# A nanobody against a bacterial DUF3791 protein, side chain by side chain

The starting design is a 117-residue nanobody that rests against a mostly helical surface of a bacterial DUF3791 domain-containing protein, using all three CDR loops and part of its framework. Nothing here is measured in an experiment; structures and binding effects alike are computational predictions.

Target sequence: MQQEATHIFRAIDDKLMEFVVFAIESAAQKTGIPAPVLYNRLEKVDLITRYLIEGYDMLHTQSREYIADTLIEALDNWERYYKEKEKQS

Starting nanobody: EVQLVESGGGLVQPGGSLTLSCAASGFTVSDFVMAWYRQAPGKKRELVAFILRDGFPNYMDSVKGRFTISRDNAKNSVYLQMNSLRAEDTAVYYCAASSYRLGLYSWGQGTLVTVSS

This is the structural model for those sequences.
């Protein structure tokens, strides 16, 4: 019972996790930033959830180049946003 | 009952501009990722642009710099401003809503854009 439930969730999570890993590795290769560093930066501004997961339907059918470019653009945008917001507090 | 209604399509010359509108009912557009897709005759439906729940816009390379997606939460609507139109932009344009729980949740009936001299 627990093994079947875990297997089902892993299949669903595996597809999303594979996409998340693919997107981060693609951006890492394009930028030269190590993937773990890039992951931590994305997590800090909540882009794993609100960009990669929520955007999965639009993104997963697109090219590696597109996925990498748009992820980097989103990261730069939101890191800049939060840096400016922190200065105002 | 969930509904998306596209409007604003028409005939326009190359280099011209057109604004598409997508009015939503039965759900709040800011709770979803909203997207524009298009389908040219004999071709597969393709993504054009999308706007995330936080308002961040994304564009396919073929339209970046020429098209702008936007959202008006007060009118529960999404827009696609199309500038510098080309013959290859001729298509039926569809509005769509998506979330991670539901996938591609809803589609409109489409609005035809024809770019021809």
């Amino acid at each position: 019972m627990q093994q079947e439930a875990t297997h089902i969730f892993r299949a669903i999570d595996d597809k999303l996790m594979e996409f998340v890993v693919f997107a981060i590795e693609s951006a890492a290769q394009k930028t030269g930033i190590p993937a773990p560093v890039l992951y931590n930066r994305l997590e800090k501004v909540d882009l794993i959830t609100r960009y990669l997961i929520e955007g999965y339907d639009m993104l997963h059918t697109q090219s590696r180049e597109y996925i990498a470019d748009t992820l980097i653009e989103a990261l730069d945008n939101w890191e800049r946003y939060y840096k400016e917001k922190e200065k105002q507090s | 009952e969930v509904q998306l209604v596209e409007s604003g399509g028409g005939l326009v010359q190359p280099g011209g501009s057109l604004t598409l509108s997508c009015a939503a009912s039965g759900f709040t557009v800011s709770d979803f990722v909203m997207a524009w897709y298009r389908q040219a005759p004999g071709k597969k439906r393709e993504l054009v642009a999308f706007i995330l729940r936080d308002g961040f816009p994304n564009y396919m390379d073929s339209v970046k710099g020429r098209f702008t997606i936007s959202r008006d939460n007060a009118k529960n609507s999404v827009y696609l401003q199309m500038n510098s139109l080309r013959a290859e932009d001729t298509a039926v344009y569809y509005c769509a809503a998506s979330s991670y729980r539901l996938g591609l949740y809803s589609w409109g009936q489409g609005t035809l854009v024809t770019v021809s001299s």

Numbering runs sequentially along each chain, without an antibody scheme. The binder's Val33, Ala35, Leu47, Phe50 and Ser98 gather around target Met58. CDR2 lies across target Tyr51 and reaches Ala74, Asn77 and Trp78, while CDR3 meets target Ile53 and Asp57. Salt bridges join binder Arg53, Asp54 and Lys64 to target Glu54, Arg50 and Glu73, respectively.

Each step makes one change to the best design so far and is judged against it. A change is carried forward only if it brings a predicted gain.

## Around target Met58, Asp57 and Tyr51

Changing Ser98 to Met in CDR3 is predicted to be highly damaging. Serine hydrogen-bonds to target Asp57 while touching Met58. Methionine keeps only the Met58 contact, and binder Ala35 loses its own contact with that residue. Both the missing hydroxyl and the added bulk may contribute.

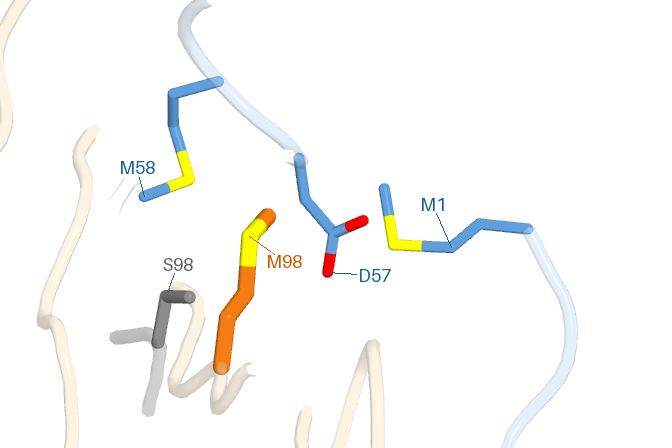
Ser98 to Met, with the old side chain in gray, the new one in orange and target Met1, Asp57 and Met58 in blue. In every panel, a dashed line is a polar contact in that particular model; the text counts only contacts that most of the models share.

Asn58 to Val in CDR2 is predicted to strengthen binding and is carried forward. The hydrogen bond to target Tyr51 gives way to glancing contacts with Tyr51, Tyr66 and Thr70. Meanwhile, binder Phe50 replaces Phe56 against target Tyr51, and binder Ser98 settles against target Asp57. The benefit may lie in these adjustments more than in valine's own contacts.

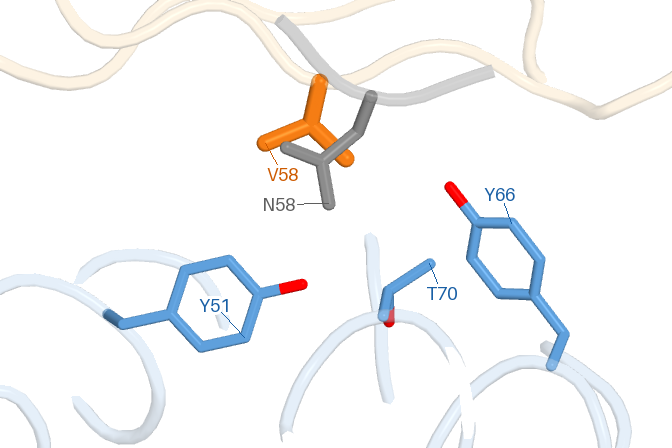
Asn58 to Val, beside target Tyr51, Tyr66 and Thr70.

Ser98 to Asn gives a predicted loss. Asparagine still hydrogen-bonds to target Asp57 but no longer touches Met58, and binder Phe50 leaves target Tyr51. Methionine and asparagine each do only part of serine's job, suggesting that this position needs both small size and a polar group.

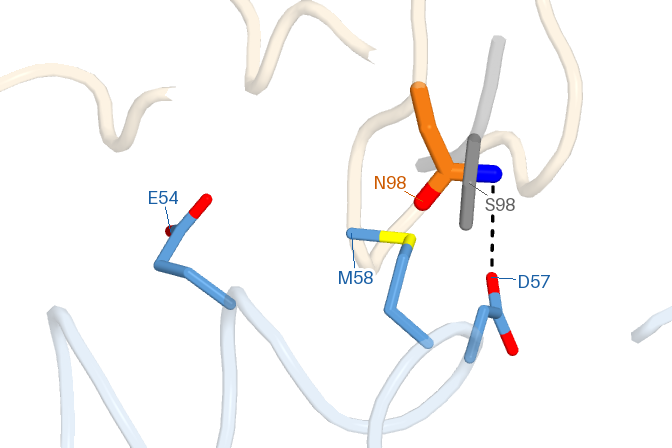
Ser98 to Asn, with target Glu54, Asp57 and Met58.

Leu104 to His in CDR3 is computed to be unfavorable. In this background either side chain only grazes target Asp57, so the contacts do not explain the loss.

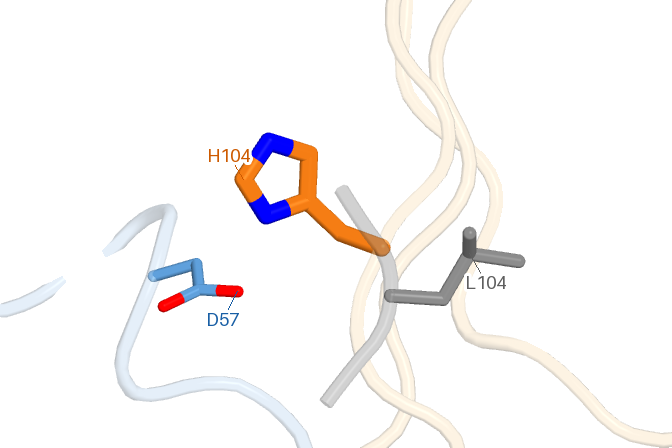
Leu104 to His, near target Asp57.

With Val33 to Phe in CDR1, computed binding goes down sharply. Valine sits against target Glu54 and Met58, whereas the phenylalanine variant cannot be placed on the target reliably. The ring may be too large for the space, though an uncertain model cannot establish that.

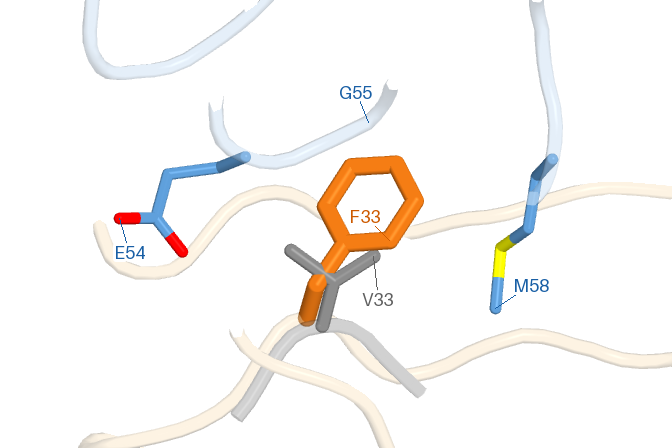
Val33 to Phe, with target Glu54, Gly55 and Met58.

## CDR2 along target Tyr66 to Trp78

Phe56 to Tyr is predicted to be advantageous and joins Val58 in the best design so far. The ring stays against target Ala74 and Trp78, and its contact with Asn77 becomes a hydrogen bond. Binder Asp54 also gains contact with target Trp78. Tyrosine plausibly suits this mixed patch by offering a hydroxyl to the amide without giving up nonpolar packing.

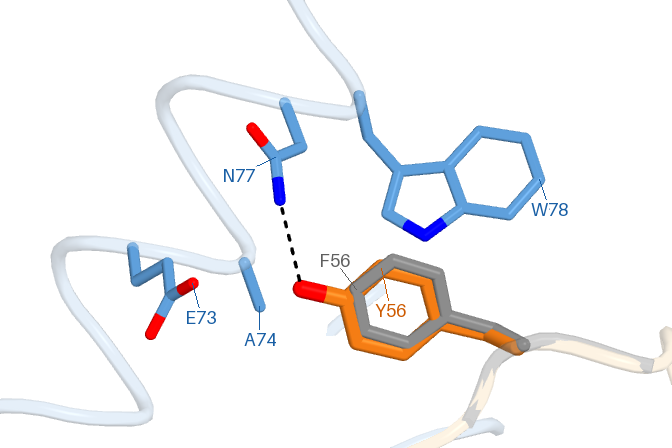
Phe56 to Tyr, among target Glu73, Ala74, Asn77 and Trp78.

Tyr56 to Lys brings a large predicted loss. Lysine still reaches target Ala74 and Trp78, but the bond to Asn77 disappears, and binder Phe50 and Val58 part from target Tyr51 and Thr70. A flexible, charged chain is probably a poor substitute for a flat ring here.

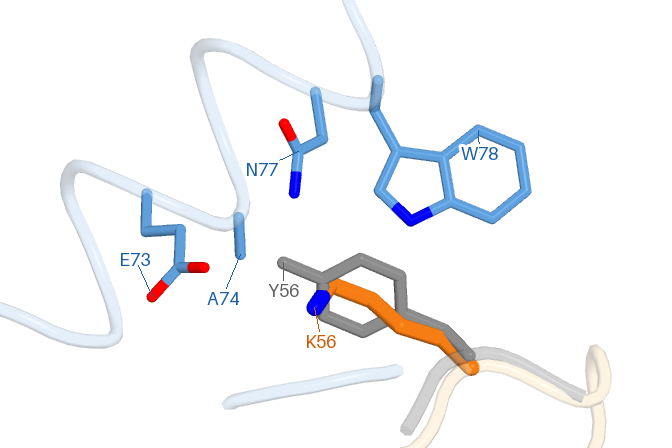
Tyr56 to Lys, with target Glu73, Ala74, Asn77 and Trp78.

Tyr59 to Ile is predicted to weaken binding greatly. The hydrogen bond to target Tyr66 survives, since it uses the binder's backbone. Binder Arg53 and Asp61 gain packing, while Phe50, Val58 and Tyr105 lose theirs against target Tyr51, Thr70 and Asp57, respectively. The direct contact does not explain the result; tyrosine may help support the shape of the binding face.

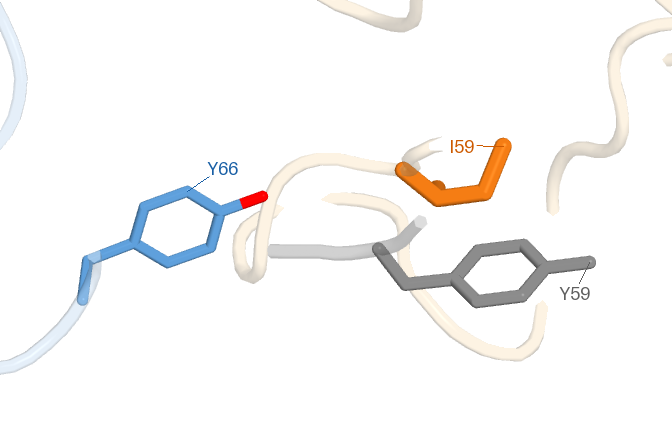
Tyr59 to Ile, beside target Tyr66.

Reverting Val58 to Asn leaves computed binding about the same, so valine stays. Asparagine recovers its hydrogen bond to target Tyr51, and binder Tyr56 takes over from Phe50 against that ring, among other shifts. Valine's earlier advantage arose alongside Phe56, so the worth of one change appears to depend on its neighbors.

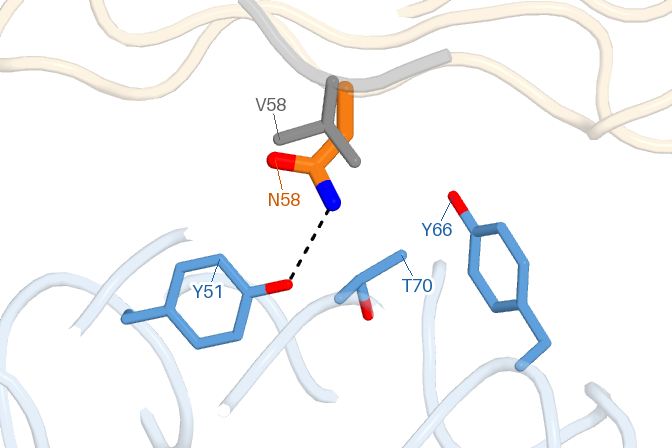
Val58 to Asn, with target Tyr51, Tyr66 and Thr70.

## Tyrosines in CDR3 and CDR2

Tyr100 to Phe is predicted to be tolerated, with no clear gain. Phenylalanine keeps the contacts with target Leu16 and Ile53 and adds Arg10 and Ile12. The hydroxyl seems dispensable, and touching more residues does not by itself improve a design.

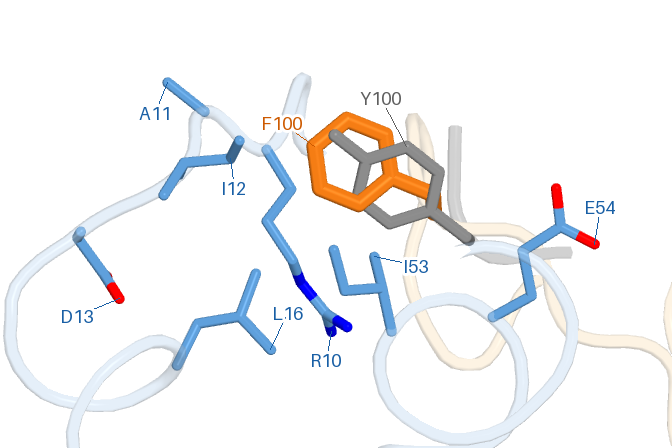
Tyr100 to Phe, among target residues including Arg10, Ile12, Leu16 and Ile53.

The next step, Tyr105 to Lys, is computed to be neutral. Tyrosine rests against target Asp57, which lysine merely brushes. Despite the opposite charges, no salt bridge appears.

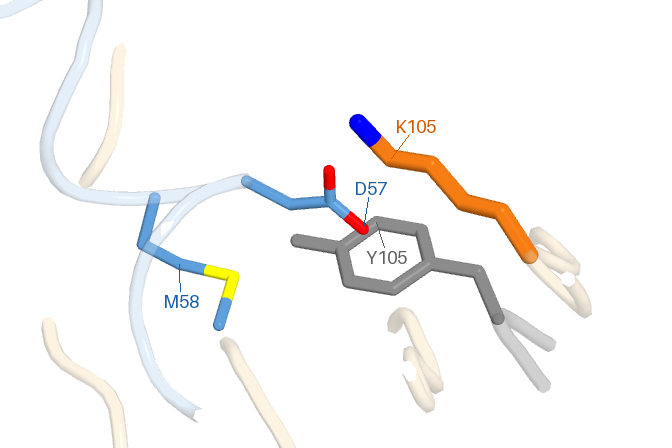
Tyr105 to Lys, near target Asp57 and Met58.

Back in CDR2, Tyr56 to Asn is predicted to be damaging. The shorter side chain touches target Trp78 but loses Ala74 and the bond to Asn77, and binder Phe50, Asp54 and Val58 lose packing too. Together with the lysine result, this suggests that polarity cannot stand in for the aromatic ring.

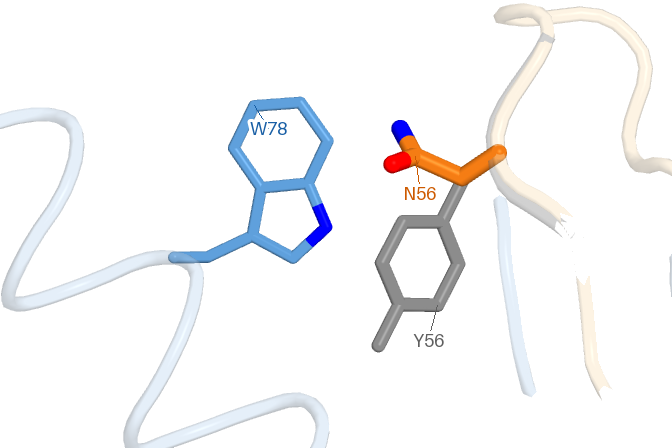
Tyr56 to Asn beside target Trp78, with the old binder laid onto the new pose.

Tyr100 to Arg makes little difference to predicted binding. Arginine gives up target Leu16 but retains Ile53, the contact shared by every residue tried here. This position appears much less selective than position 56.

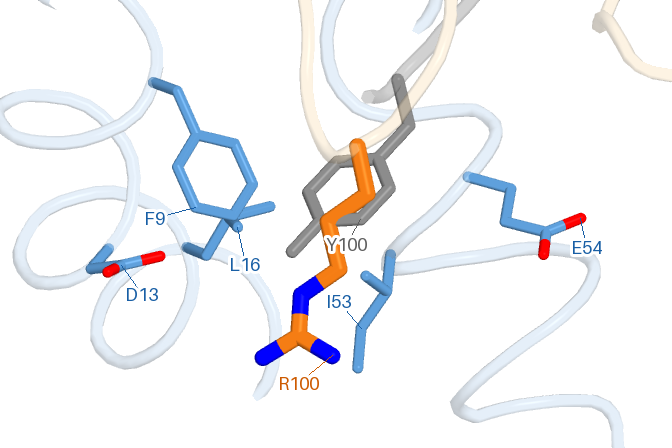
Tyr100 to Arg, with target Phe9, Asp13, Leu16, Ile53 and Glu54.

## Target Tyr51 to Met58 and the surrounding loops

Arg53 to Lys in CDR2 is predicted to be tolerated, without benefit. Lysine preserves the salt bridge to target Glu54 and also lies against that residue, as suits an exchange of one long, positive side chain for another.

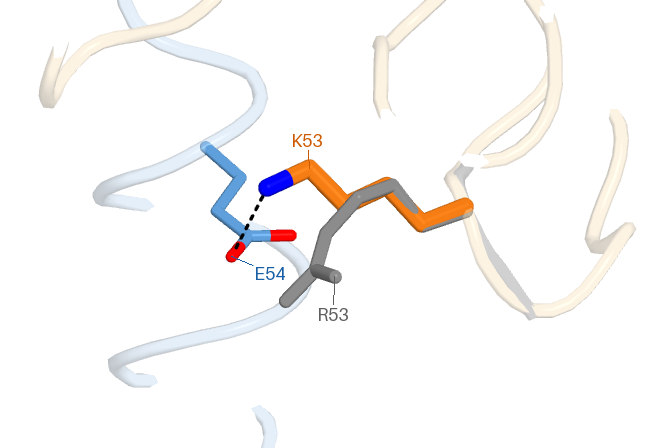
Arg53 to Lys, beside target Glu54.

Leu52 to Asp is computed to be strongly unfavorable. Leucine leans on target Tyr51, while aspartate finds no lasting partner. The nanobody shifts on the target, and its Tyr56 loses the hydrogen bond to target Asn77. Replacing a hydrophobic contact with a charge probably unsettles the seating of CDR2.

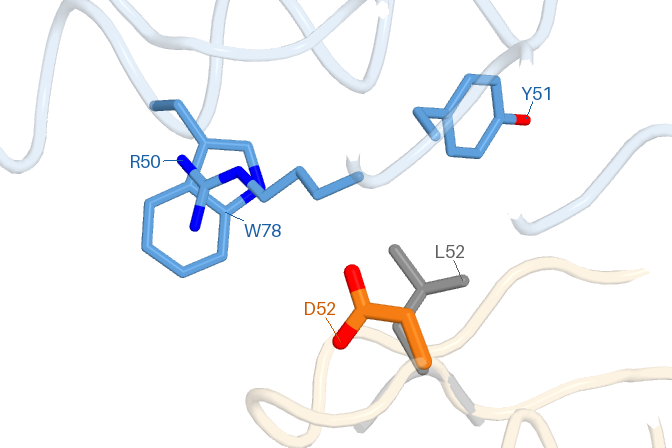
Leu52 to Asp, with target Arg50, Tyr51 and Trp78.

Val33 to Lys produces a large predicted loss. Where valine simply packs, lysine forms a salt bridge with target Asp57, hydrogen-bonds to the Glu54 backbone and touches Gly55 and Met58. Binder Tyr56 and Asp61 gain contacts, but Phe50, Val58 and Met60 separate from target Tyr51, Thr70 and Gln62. As with phenylalanine, a larger residue seems hard to accommodate here, even when it makes new polar bonds.

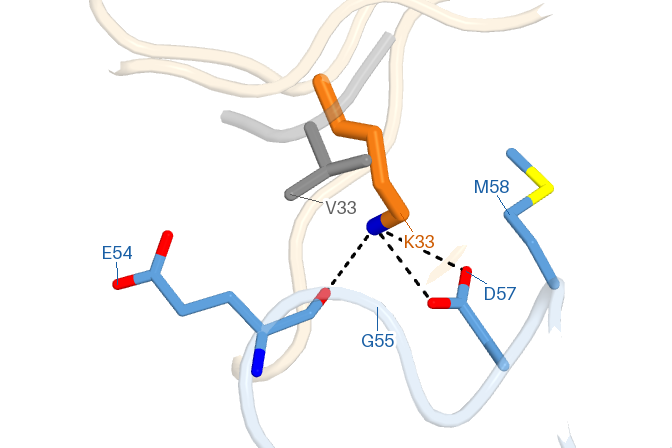
Val33 to Lys, among target Glu54, Gly55, Asp57 and Met58.

Computed binding is essentially unchanged by Leu102 to Lys in CDR3. Neither side chain engages the target consistently, which likely explains the indifference.

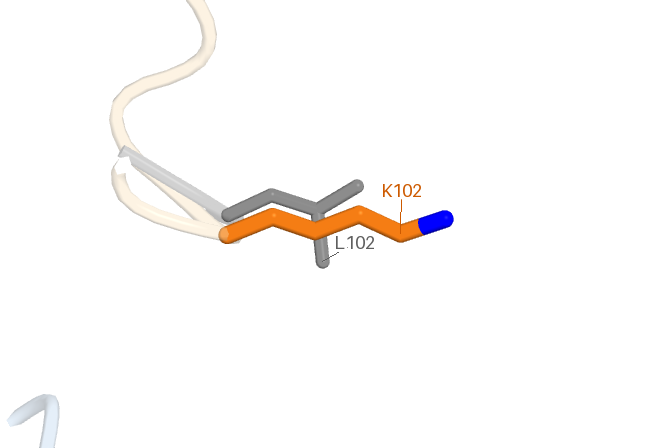
Leu102 to Lys, with no target residue close enough to be drawn.

Ala35 to Ile in CDR1 is predicted to be severely damaging. Both residues touch target Met58, but with isoleucine, binder Ser98 loses that contact, and Phe50 and Val58 come away from target Tyr51 and Thr70. The branched side chain probably overfills a space that suits a methyl group.

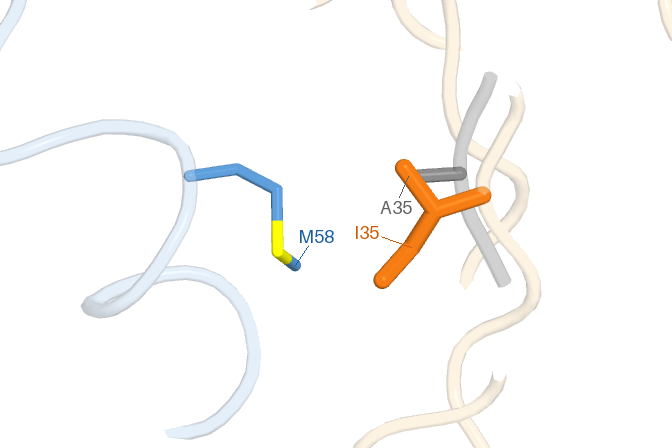
Ala35 to Ile, beside target Met58.

Arg53 to Ser is predicted to be neutral. The salt bridge to target Glu54 is replaced by side-chain and backbone hydrogen bonds, and binder Leu52 gains contact with the same glutamate, amid other packing shifts. These interactions may compensate, so positive charge does not appear essential here.

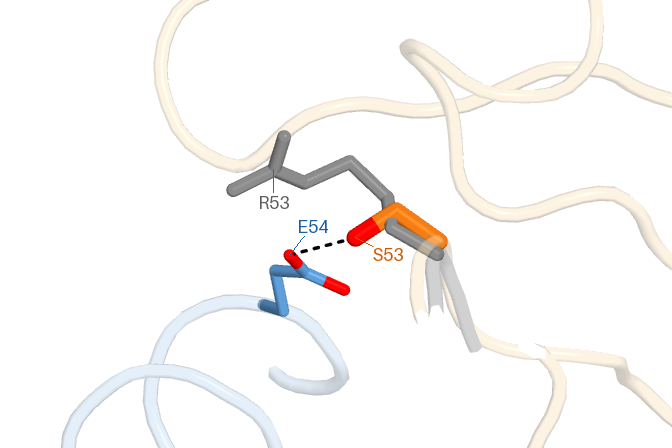
Arg53 to Ser, beside target Glu54.

## The whole interface

The best design overall carries Asn58 to Val and Phe56 to Tyr. It shows a large predicted gain over the start, and its interface is modelled with confidence.

Final nanobody: EVQLVESGGGLVQPGGSLTLSCAASGFTVSDFVMAWYRQAPGKKRELVAFILRDGYPVYMDSVKGRFTISRDNAKNSVYLQMNSLRAEDTAVYYCAASSYRLGLYSWGQGTLVTVSS

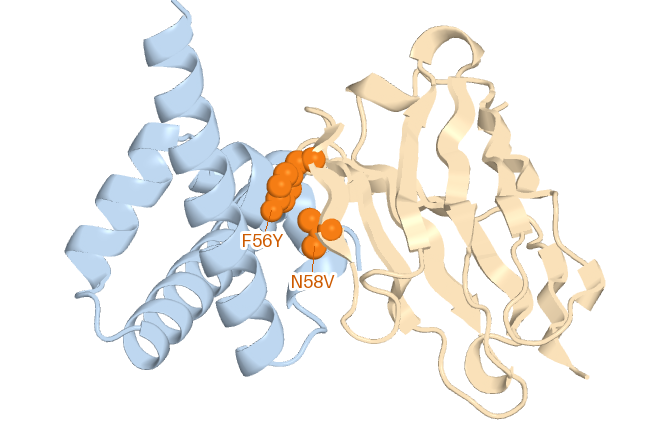
The final complex, with the target in pale blue, the binder in pale orange and the changed side chains, Val58 and Tyr56, as orange spheres.

The predictions favor a close fit around target Met58, supplied by compact binder residues: valine at 33, alanine at 35 and serine at 98, which also hydrogen-bonds to target Asp57. In CDR2 they favor hydrophobic Leu52 against target Tyr51, a retained Tyr59, and an aromatic ring at 56 against target Ala74 and Trp78, preferably tyrosine for its bond to Asn77. Leucine is preferred to histidine at 104, for reasons the contacts leave open.

There is more freedom elsewhere on the binder. With Tyr56 present, position 58 takes valine or asparagine. Position 53 can engage target Glu54 through either a salt bridge or hydrogen bonds, and positions 100, 102 and 105 accept the replacements tried. The predictions argue against adding bulk around target Met58, putting a negative charge at binder position 52, or removing the rings at 56 and 59.